Researcher: A tryptophan sits just ahead of the active-site cysteines of our target, mouse mitochondrial thioredoxin, on the surface that a 79-residue minibinder is modelled to cover.

The target sequence is: TTFNVQDGPDFQDRVVNSETPVVVDFHAQWCGPCKILGPRLEKMVAKQHGKVVMAKVDIDDHTDLAIEYEVSAVPTVLAIKNGDVVDKFVGIKDEDQLEAFLKKLIG

The starting binder is: QNFPERMVDFIKILRKEGIMSDEIFNTYLLNLKNYSPDFTDDEKAKKMKKLARIFLYIQSKKLKGDPRFAEYYKMLDEL

The two are predicted to dock like this:
Amino acid sequence: TTFNVQDGPDFQDRVVNSETPVVVDFHAQWCGPCKILGPRLEKMVAKQHGKVVMAKVDIDDHTDLAIEYEVSAVPTVLAIKNGDVVDKFVGIKDEDQLEAFLKKLIG
Amino acid sequence: QNFPERMVDFIKILRKEGIMSDEIFNTYLLNLKNYSPDFTDDEKAKKMKKLARIFLYIQSKKLKGDPRFAEYYKMLDEL
């Protein structure tokens, strides 16, 4: 499952309070590598059969979230489990790197 | 010295001092230089300033008045 964060309460409810681990894709419309990473991550998340959820945050629409989570470059992906950031990467990753990232998050 | 050059100088210092990782440095440098072809020059300039504002705000909180970076905190006031 993949969704676009609408606002702060939406992020709180669907990411911070999620019972399922969440990968958060911070991106921007002007970011070429984001256009490659996003679909790639979405595909890898779909392979996990609901064990992880993907949230997408456009940093141009949600500068407050970017600041709060110290996201100063895109793409940036956070792994959040039980409301805590447990892992992070910055920049584009290939499928093997994403698989490893997700496996570590899911356990 | 123009705004993009000042930002590049700043991140080079942060990298040299070990404050900014190579991963973040390389990605941010690409963000500063690598715009989607779907955007006009004016749109790219506006997005650049917005990204820089986010970055400078984050760094000002982390560096908390370190005088070595006073010049760069002032860029936030200019945006």
């Amino acid at each position: 499952t993949t969704f676009n964060v609408q606002d702060g309460p939406d992020f709180q409810d669907r990411v911070v309070n999620s019972e399922t681990p969440v990968v958060v894709d911070f991106h921007a419309q002007w970011c070429g590598p984001c256009k490659i990473l996003g679909p790639r991550l979405e595909k890898m998340v779909a392979k996990q059969h609901g064990k992880v959820v993907m949230a997408k945050v456009d940093i141009d629409d949600h500068t407050d979230l970017a600041i709060e989570y110290e996201v100063s470059a895109v793409p940036t992906v956070l792994a959040i489990k039980n409301g805590d950031v447990v892992d992070k990467f910055v920049g584009i990753k290939d499928e093997d790197q994403l698989e490893a990232f997700l496996k570590k998050l899911i356990g | 010295q123009n705004f993009p050059e000042r930002m590049v100088d700043f991140i080079k210092i942060l990298r040299k001092e070990g404050i900014m990782s190579d991963e973040i440095f390389n990605t941010y440098l690409l963000n500063l230089k690598n715009y989607s072809p779907d955007f006009t020059d004016d749109e790219k300039a506006k997005k650049m300033k917005k990204l820089a504002r986010i970055f400078l705000y984050i760094q000002s909180k982390k560096l908390k008045g370190d005088p070595r970076f006073a010049e760069y905190y002032k860029m936030l006031d200019e945006l």

How do they meet?

Modeller: Every structure and binding verdict here comes from computation, with no experimental measurement behind it. The binder's second helix lies against target Ala73, Val74 and Val90. The following loop passes target Trp30, and the third helix runs from there along target Asp60, Thr63, Ile67 and Glu70. Each round compares a replacement with the incumbent, the best design so far.

Researcher: What verdict would you give K47R for binding the target?

Modeller: Neutral; predicted binding is flat. In the binder's third helix, Lys47 rests against target Trp30 and forms a salt bridge with target Asp60. Arginine keeps only the tryptophan contact, and binder Ser36 loses its hold on that same residue. These losses appear tolerable, but the start remains the incumbent.

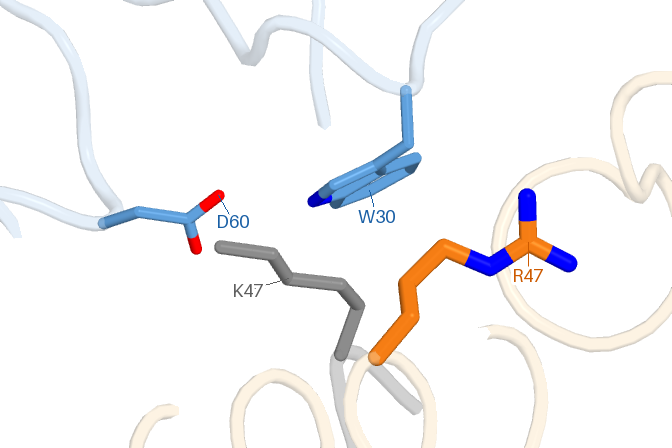
K47R is shown with the old side chain in gray, the new one in orange, and target Trp30 and Asp60 in blue. Dashes in these pictures mark polar contacts in a single prediction; the discussion ignores those that don't recur across predictions.

Researcher: What happens to binding when the binder carries N31I?

Modeller: It is predicted to deteriorate sharply, so asparagine stays. Asn31, in the binder's second helix, touches target Trp30 and Val74 and hydrogen-bonds to the Val74 backbone. An isoleucine side chain cannot make that bond, but the variant has no reliable placement on the target, so the cause is uncertain.

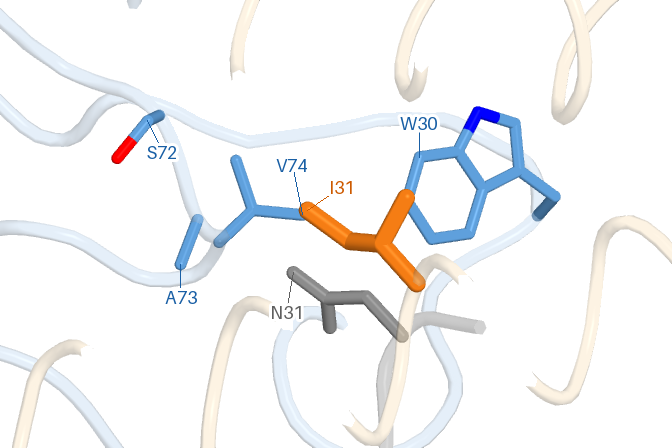
The N31I variant is laid onto the earlier design's pose, beside target Trp30, Ser72, Ala73 and Val74.

Researcher: Does I58W push affinity up or down?

Modeller: Up, by a large predicted margin, and this becomes the incumbent. Ile58, in the binder's third helix, lies against target Ile67, Glu70 and Ser72. Tryptophan gives up Ser72 but adds a hydrogen bond to the Ile67 backbone, which its ring NH can donate. Binder Tyr28 also gains a bond to the target's Ser72 backbone, while binder Glu23 loses its salt bridge with target Lys93. The benefit may come partly from this wider resettling.

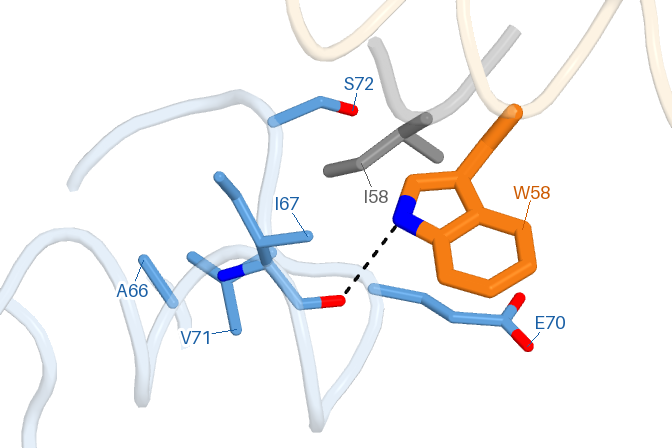
I58W is shown with target Ala66, Ile67, Glu70, Val71 and Ser72.

Researcher: Does binding get worse or better with M48F?

Modeller: Much worse, the prediction says, so methionine stays. In the incumbent, Met48 of the third helix touches target Trp30. Phenylalanine does too, but binder Lys44 loses contact with that tryptophan and binder Tyr35 gains it. A rigid ring may disturb packing that flexible methionine accommodates, though the contacts hardly explain so large a drop.

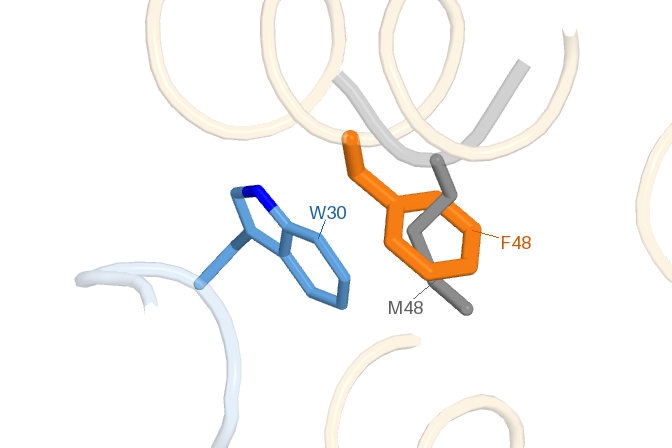
M48F is shown at target Trp30, with the old binder laid onto the new pose.

Researcher: Is N31V better, worse or the same as the incumbent?

Modeller: About the same in predicted binding, and it is not kept. Valine preserves binder Asn31's current contacts with target Trp30 and Pro33 but drops the hydrogen bond to target Val74. That bond seems dispensable in this design.

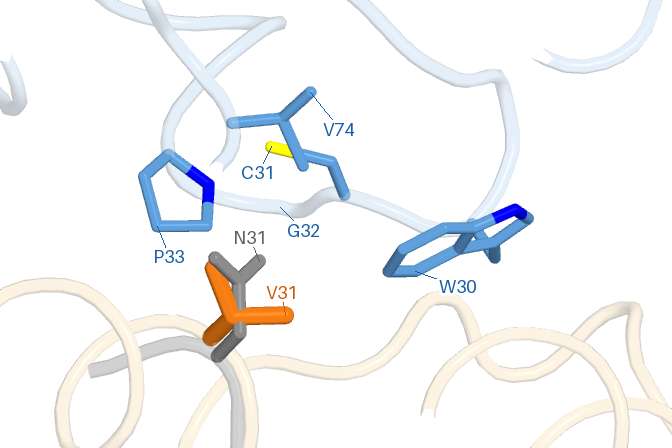
N31V is shown with target Trp30, Cys31, Gly32, Pro33 and Val74.

Researcher: What is your verdict on F39R?

Modeller: Unfavourable; predicted binding goes down, and phenylalanine stays. From the binder's loop, Phe39 leans on target Gln29 and Trp30, whereas arginine reaches only Trp30. Farther away, binder Glu23 loses its hydrogen bond to the target's Val90 backbone. An aromatic face probably covers this target loop better than a flexible, charged chain.

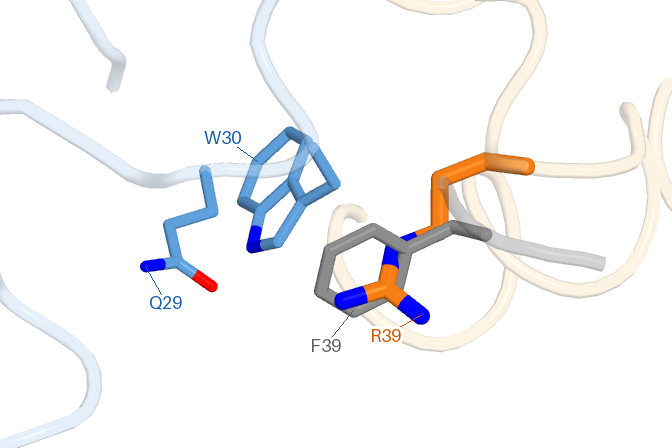
F39R is shown beside target Gln29 and Trp30.

Researcher: What happens when the binder carries L51I?

Modeller: Binding is expected to stay level, so the incumbent stands. Leu51, in the binder's third helix, nestles among target Trp30, Ile59, Ser72 and Ala73. Isoleucine trades Trp30 for target Val74, apparently an even exchange between hydrophobic side chains of equal size.

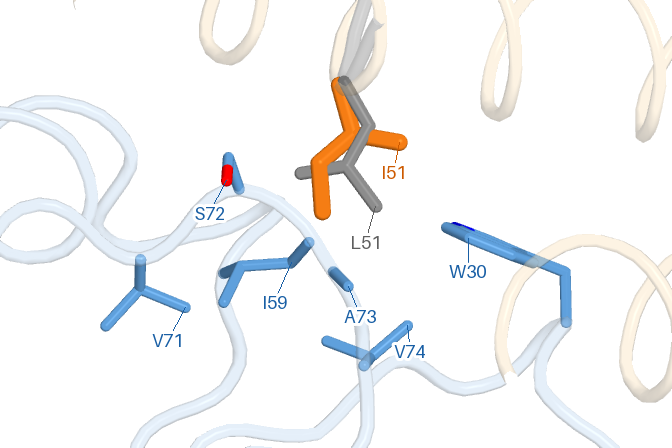
L51I is shown among target Trp30, Ile59, Val71, Ser72, Ala73 and Val74.

Researcher: In your opinion, does K44F move affinity up or down?

Modeller: Up, as modelled, so K44F joins I58W in the incumbent. Both lysine and phenylalanine touch target Trp30 from this position early in the binder's third helix. With phenylalanine, backbone hydrogen bonds form between binder Asn34 and target Gly32 and between binder Ser36 and target Trp30, and binder Asn31 reaches target Cys31. Aromatic packing against the tryptophan may help seat the neighbouring binder loop.

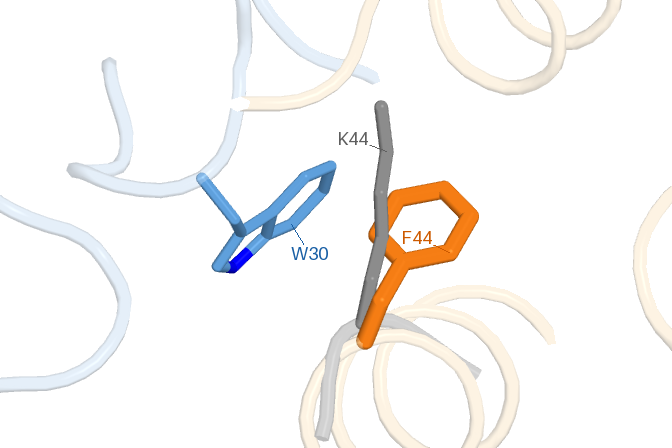
K44F is shown beside target Trp30.

Researcher: Does binding get worse or better with W58D?

Modeller: Most likely neither, by the prediction, and tryptophan is retained. Aspartate loses binder Trp58's packing and hydrogen bond with target Ile67 and puts a negative charge near target Glu70. However, binder Lys61 gains a salt bridge to that glutamate, which may compensate. Despite the earlier gain from I58W, this incumbent does not seem to depend on a large ring there.

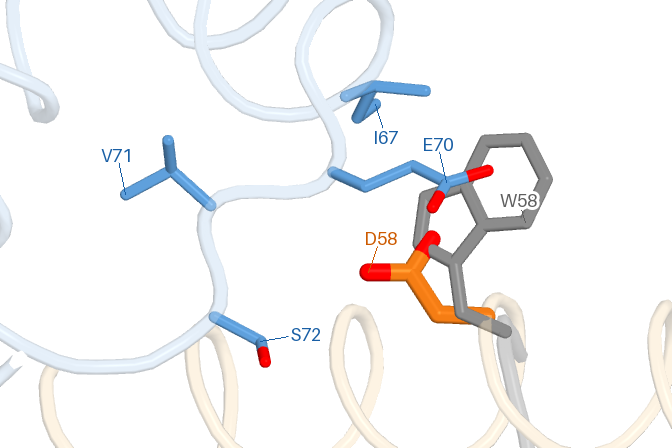
W58D is shown with target Ile67, Glu70, Val71 and Ser72.

Researcher: Is L30F better, worse or the same for binding?

Modeller: The same, as computed, so leucine stays. The binder's Leu30, in the second helix, lies against target Pro33 and Ile92. Phenylalanine meets the same nonpolar partners, and its extra bulk brings no apparent benefit.

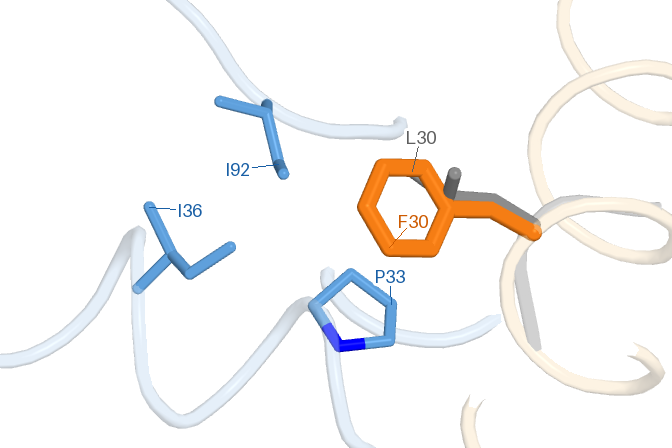
L30F is shown with target Pro33, Ile36 and Ile92.

Researcher: What verdict does L30I get?

Modeller: Neutral; modelled binding is flat, and the incumbent is unchanged. Isoleucine keeps leucine's contact with target Pro33 but misses target Ile92. The binder also loses Glu23's hydrogen bond to target Val90 and Lys47's salt bridge to target Asp60. The contacts do not show why this costs so little.

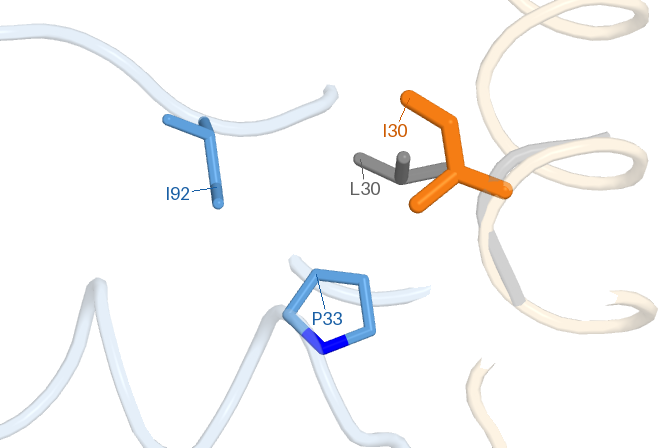
L30I is shown with target Pro33 and Ile92.

Researcher: What happens to binding with the I54M replacement?

Modeller: It is predicted to stay level, so isoleucine remains. Ile54, in the binder's third helix, touches target Ile67 and Ser72, while methionine settles on target Ala66 instead. This patch seems to accept more than one packing arrangement.

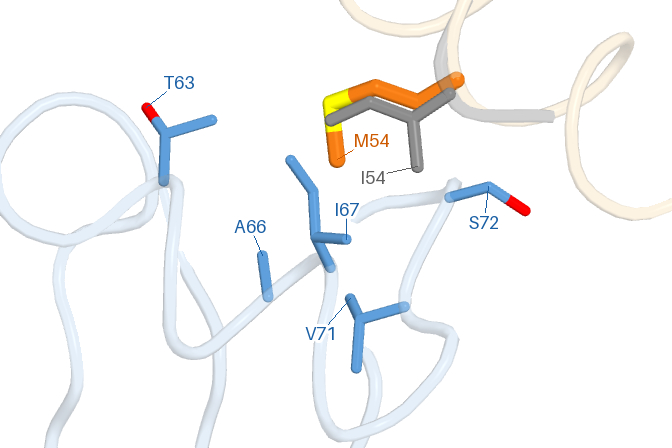
I54M is shown with target Thr63, Ala66, Ile67, Val71 and Ser72.

Researcher: Does N31I, made on the present incumbent, push affinity up or down?

Modeller: Neither direction, it seems from the prediction, and asparagine stays. Isoleucine keeps binder Asn31's contacts with target Trp30 and Pro33, loses target Cys31, and presses against target Val74 instead of hydrogen-bonding to it. The same replacement fares far worse in the starting design. Perhaps Trp58 and Phe44 steady the binder enough to absorb it; a verdict depends on the surrounding sequence.

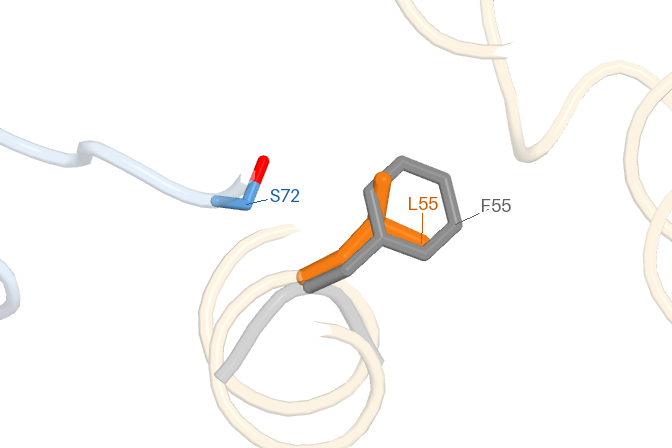
F55L is shown beside target Ser72.

Researcher: Taking the rounds in their proper order, F55L comes just before that N31I comparison, on the same incumbent. Does binding get worse or better with F55L?

Modeller: Most likely neither, as modelled, so phenylalanine stays. Phe55, in the binder's third helix, touches target Ser72, and leucine does likewise, suggesting that the ring is optional. N31I therefore follows on an unchanged incumbent, with the level prediction described.

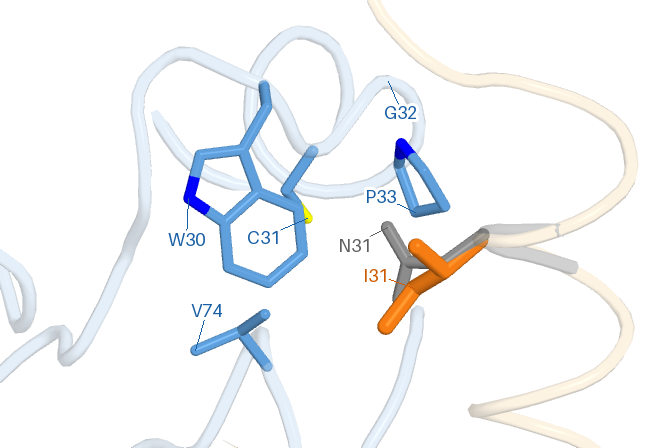
N31I is shown with target Trp30, Cys31, Gly32, Pro33 and Val74.

Researcher: Is I54A better, worse or the same as the incumbent?

Modeller: About the same in predicted binding, and it is not carried forward. Alanine loses binder Ile54's contact with target Ile67 and only grazes target Ser72, while binder Lys50 lets go of target Thr63. Together with I54M, this suggests that position 54 bears little load.

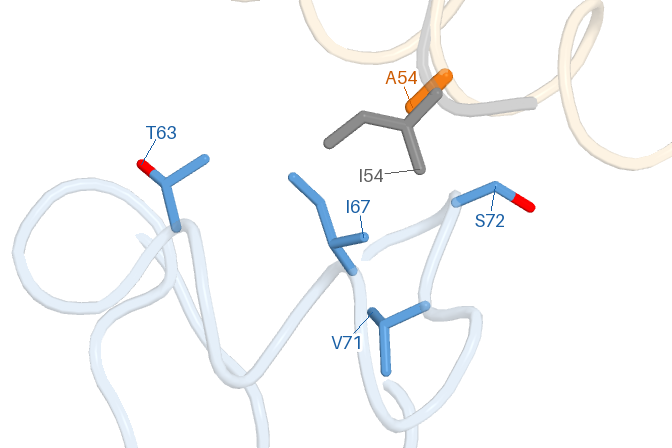
I54A is shown with target Thr63, Ile67, Val71 and Ser72.

Researcher: What verdict would you give F44E?

Modeller: Strongly unfavourable; predicted binding falls a long way, so phenylalanine stays. Binder Phe44 rests against target Trp30, whereas the glutamate variant cannot be placed with confidence. Plausibly, a ring or even lysine's long hydrocarbon stem suits the tryptophan better than a carboxylate does.

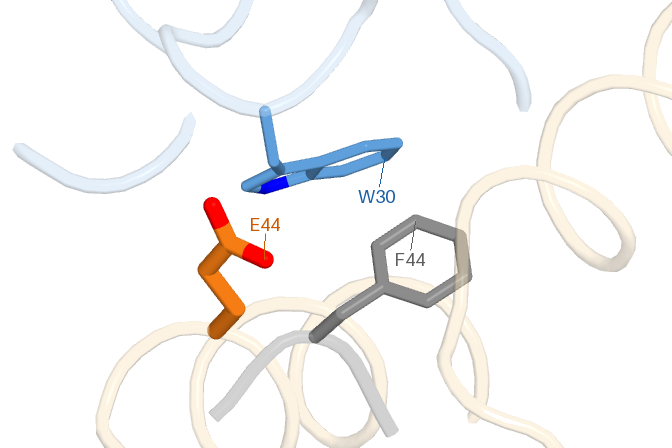
F44E is shown with target Trp30.

Researcher: What happens when the binder carries K47T?

Modeller: Binding is expected to deteriorate, so lysine stays. Threonine still touches target Trp30 and Asp60 and adds a hydrogen bond to Trp30, but loses the salt bridge. Arginine loses that bridge without penalty, so length or positive charge may matter more than the bridge itself. Hydrogen bonds from binder Glu23 to target Val90 and from binder Lys50 to target Thr63 also disappear.

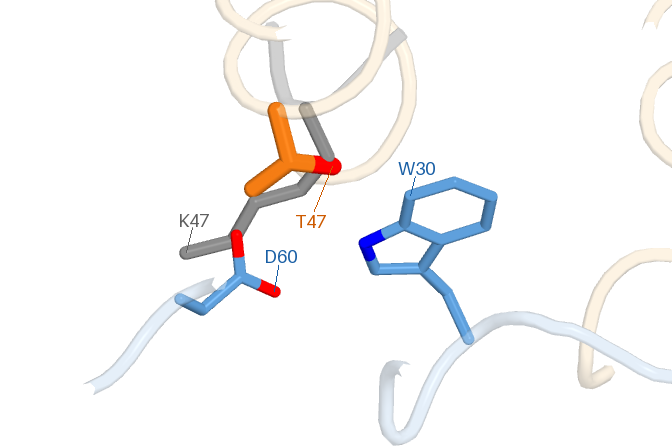
K47T is shown with target Trp30 and Asp60.

Researcher: Which design is best overall?

Modeller: The one carrying I58W and K44F, which has a confidently modelled interface and far better predicted binding than the start.

Its sequence is: QNFPERMVDFIKILRKEGIMSDEIFNTYLLNLKNYSPDFTDDEFAKKMKKLARIFLYWQSKKLKGDPRFAEYYKMLDEL

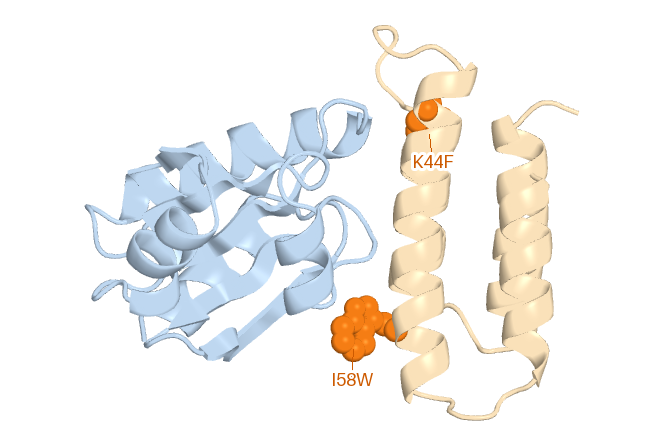
The whole final complex shows the target in pale blue and the binder in pale orange, with the K44F and I58W side chains as orange spheres.

Researcher: What does this target want from a binder?

Modeller: The predictions favour a close fit around target Trp30: phenylalanine at binder positions 39 and 44, flexible methionine at 48, a long positive side chain at 47, and leucine or isoleucine at 51. Near target Ile67 and Glu70, they prefer tryptophan to isoleucine at binder position 58, although aspartate holds level once Phe44 is present. The binder's second helix and loop add hydrogen bonds to the target's backbone.

Binder positions 30, 54 and 55 accept the nonpolar alternatives tried, while asparagine is the safer choice at 31 because tolerance of isoleucine varies with the design. What the predictions discourage clusters around the target's tryptophan: arginine at binder position 39, glutamate at 44, threonine at 47 and phenylalanine at 48.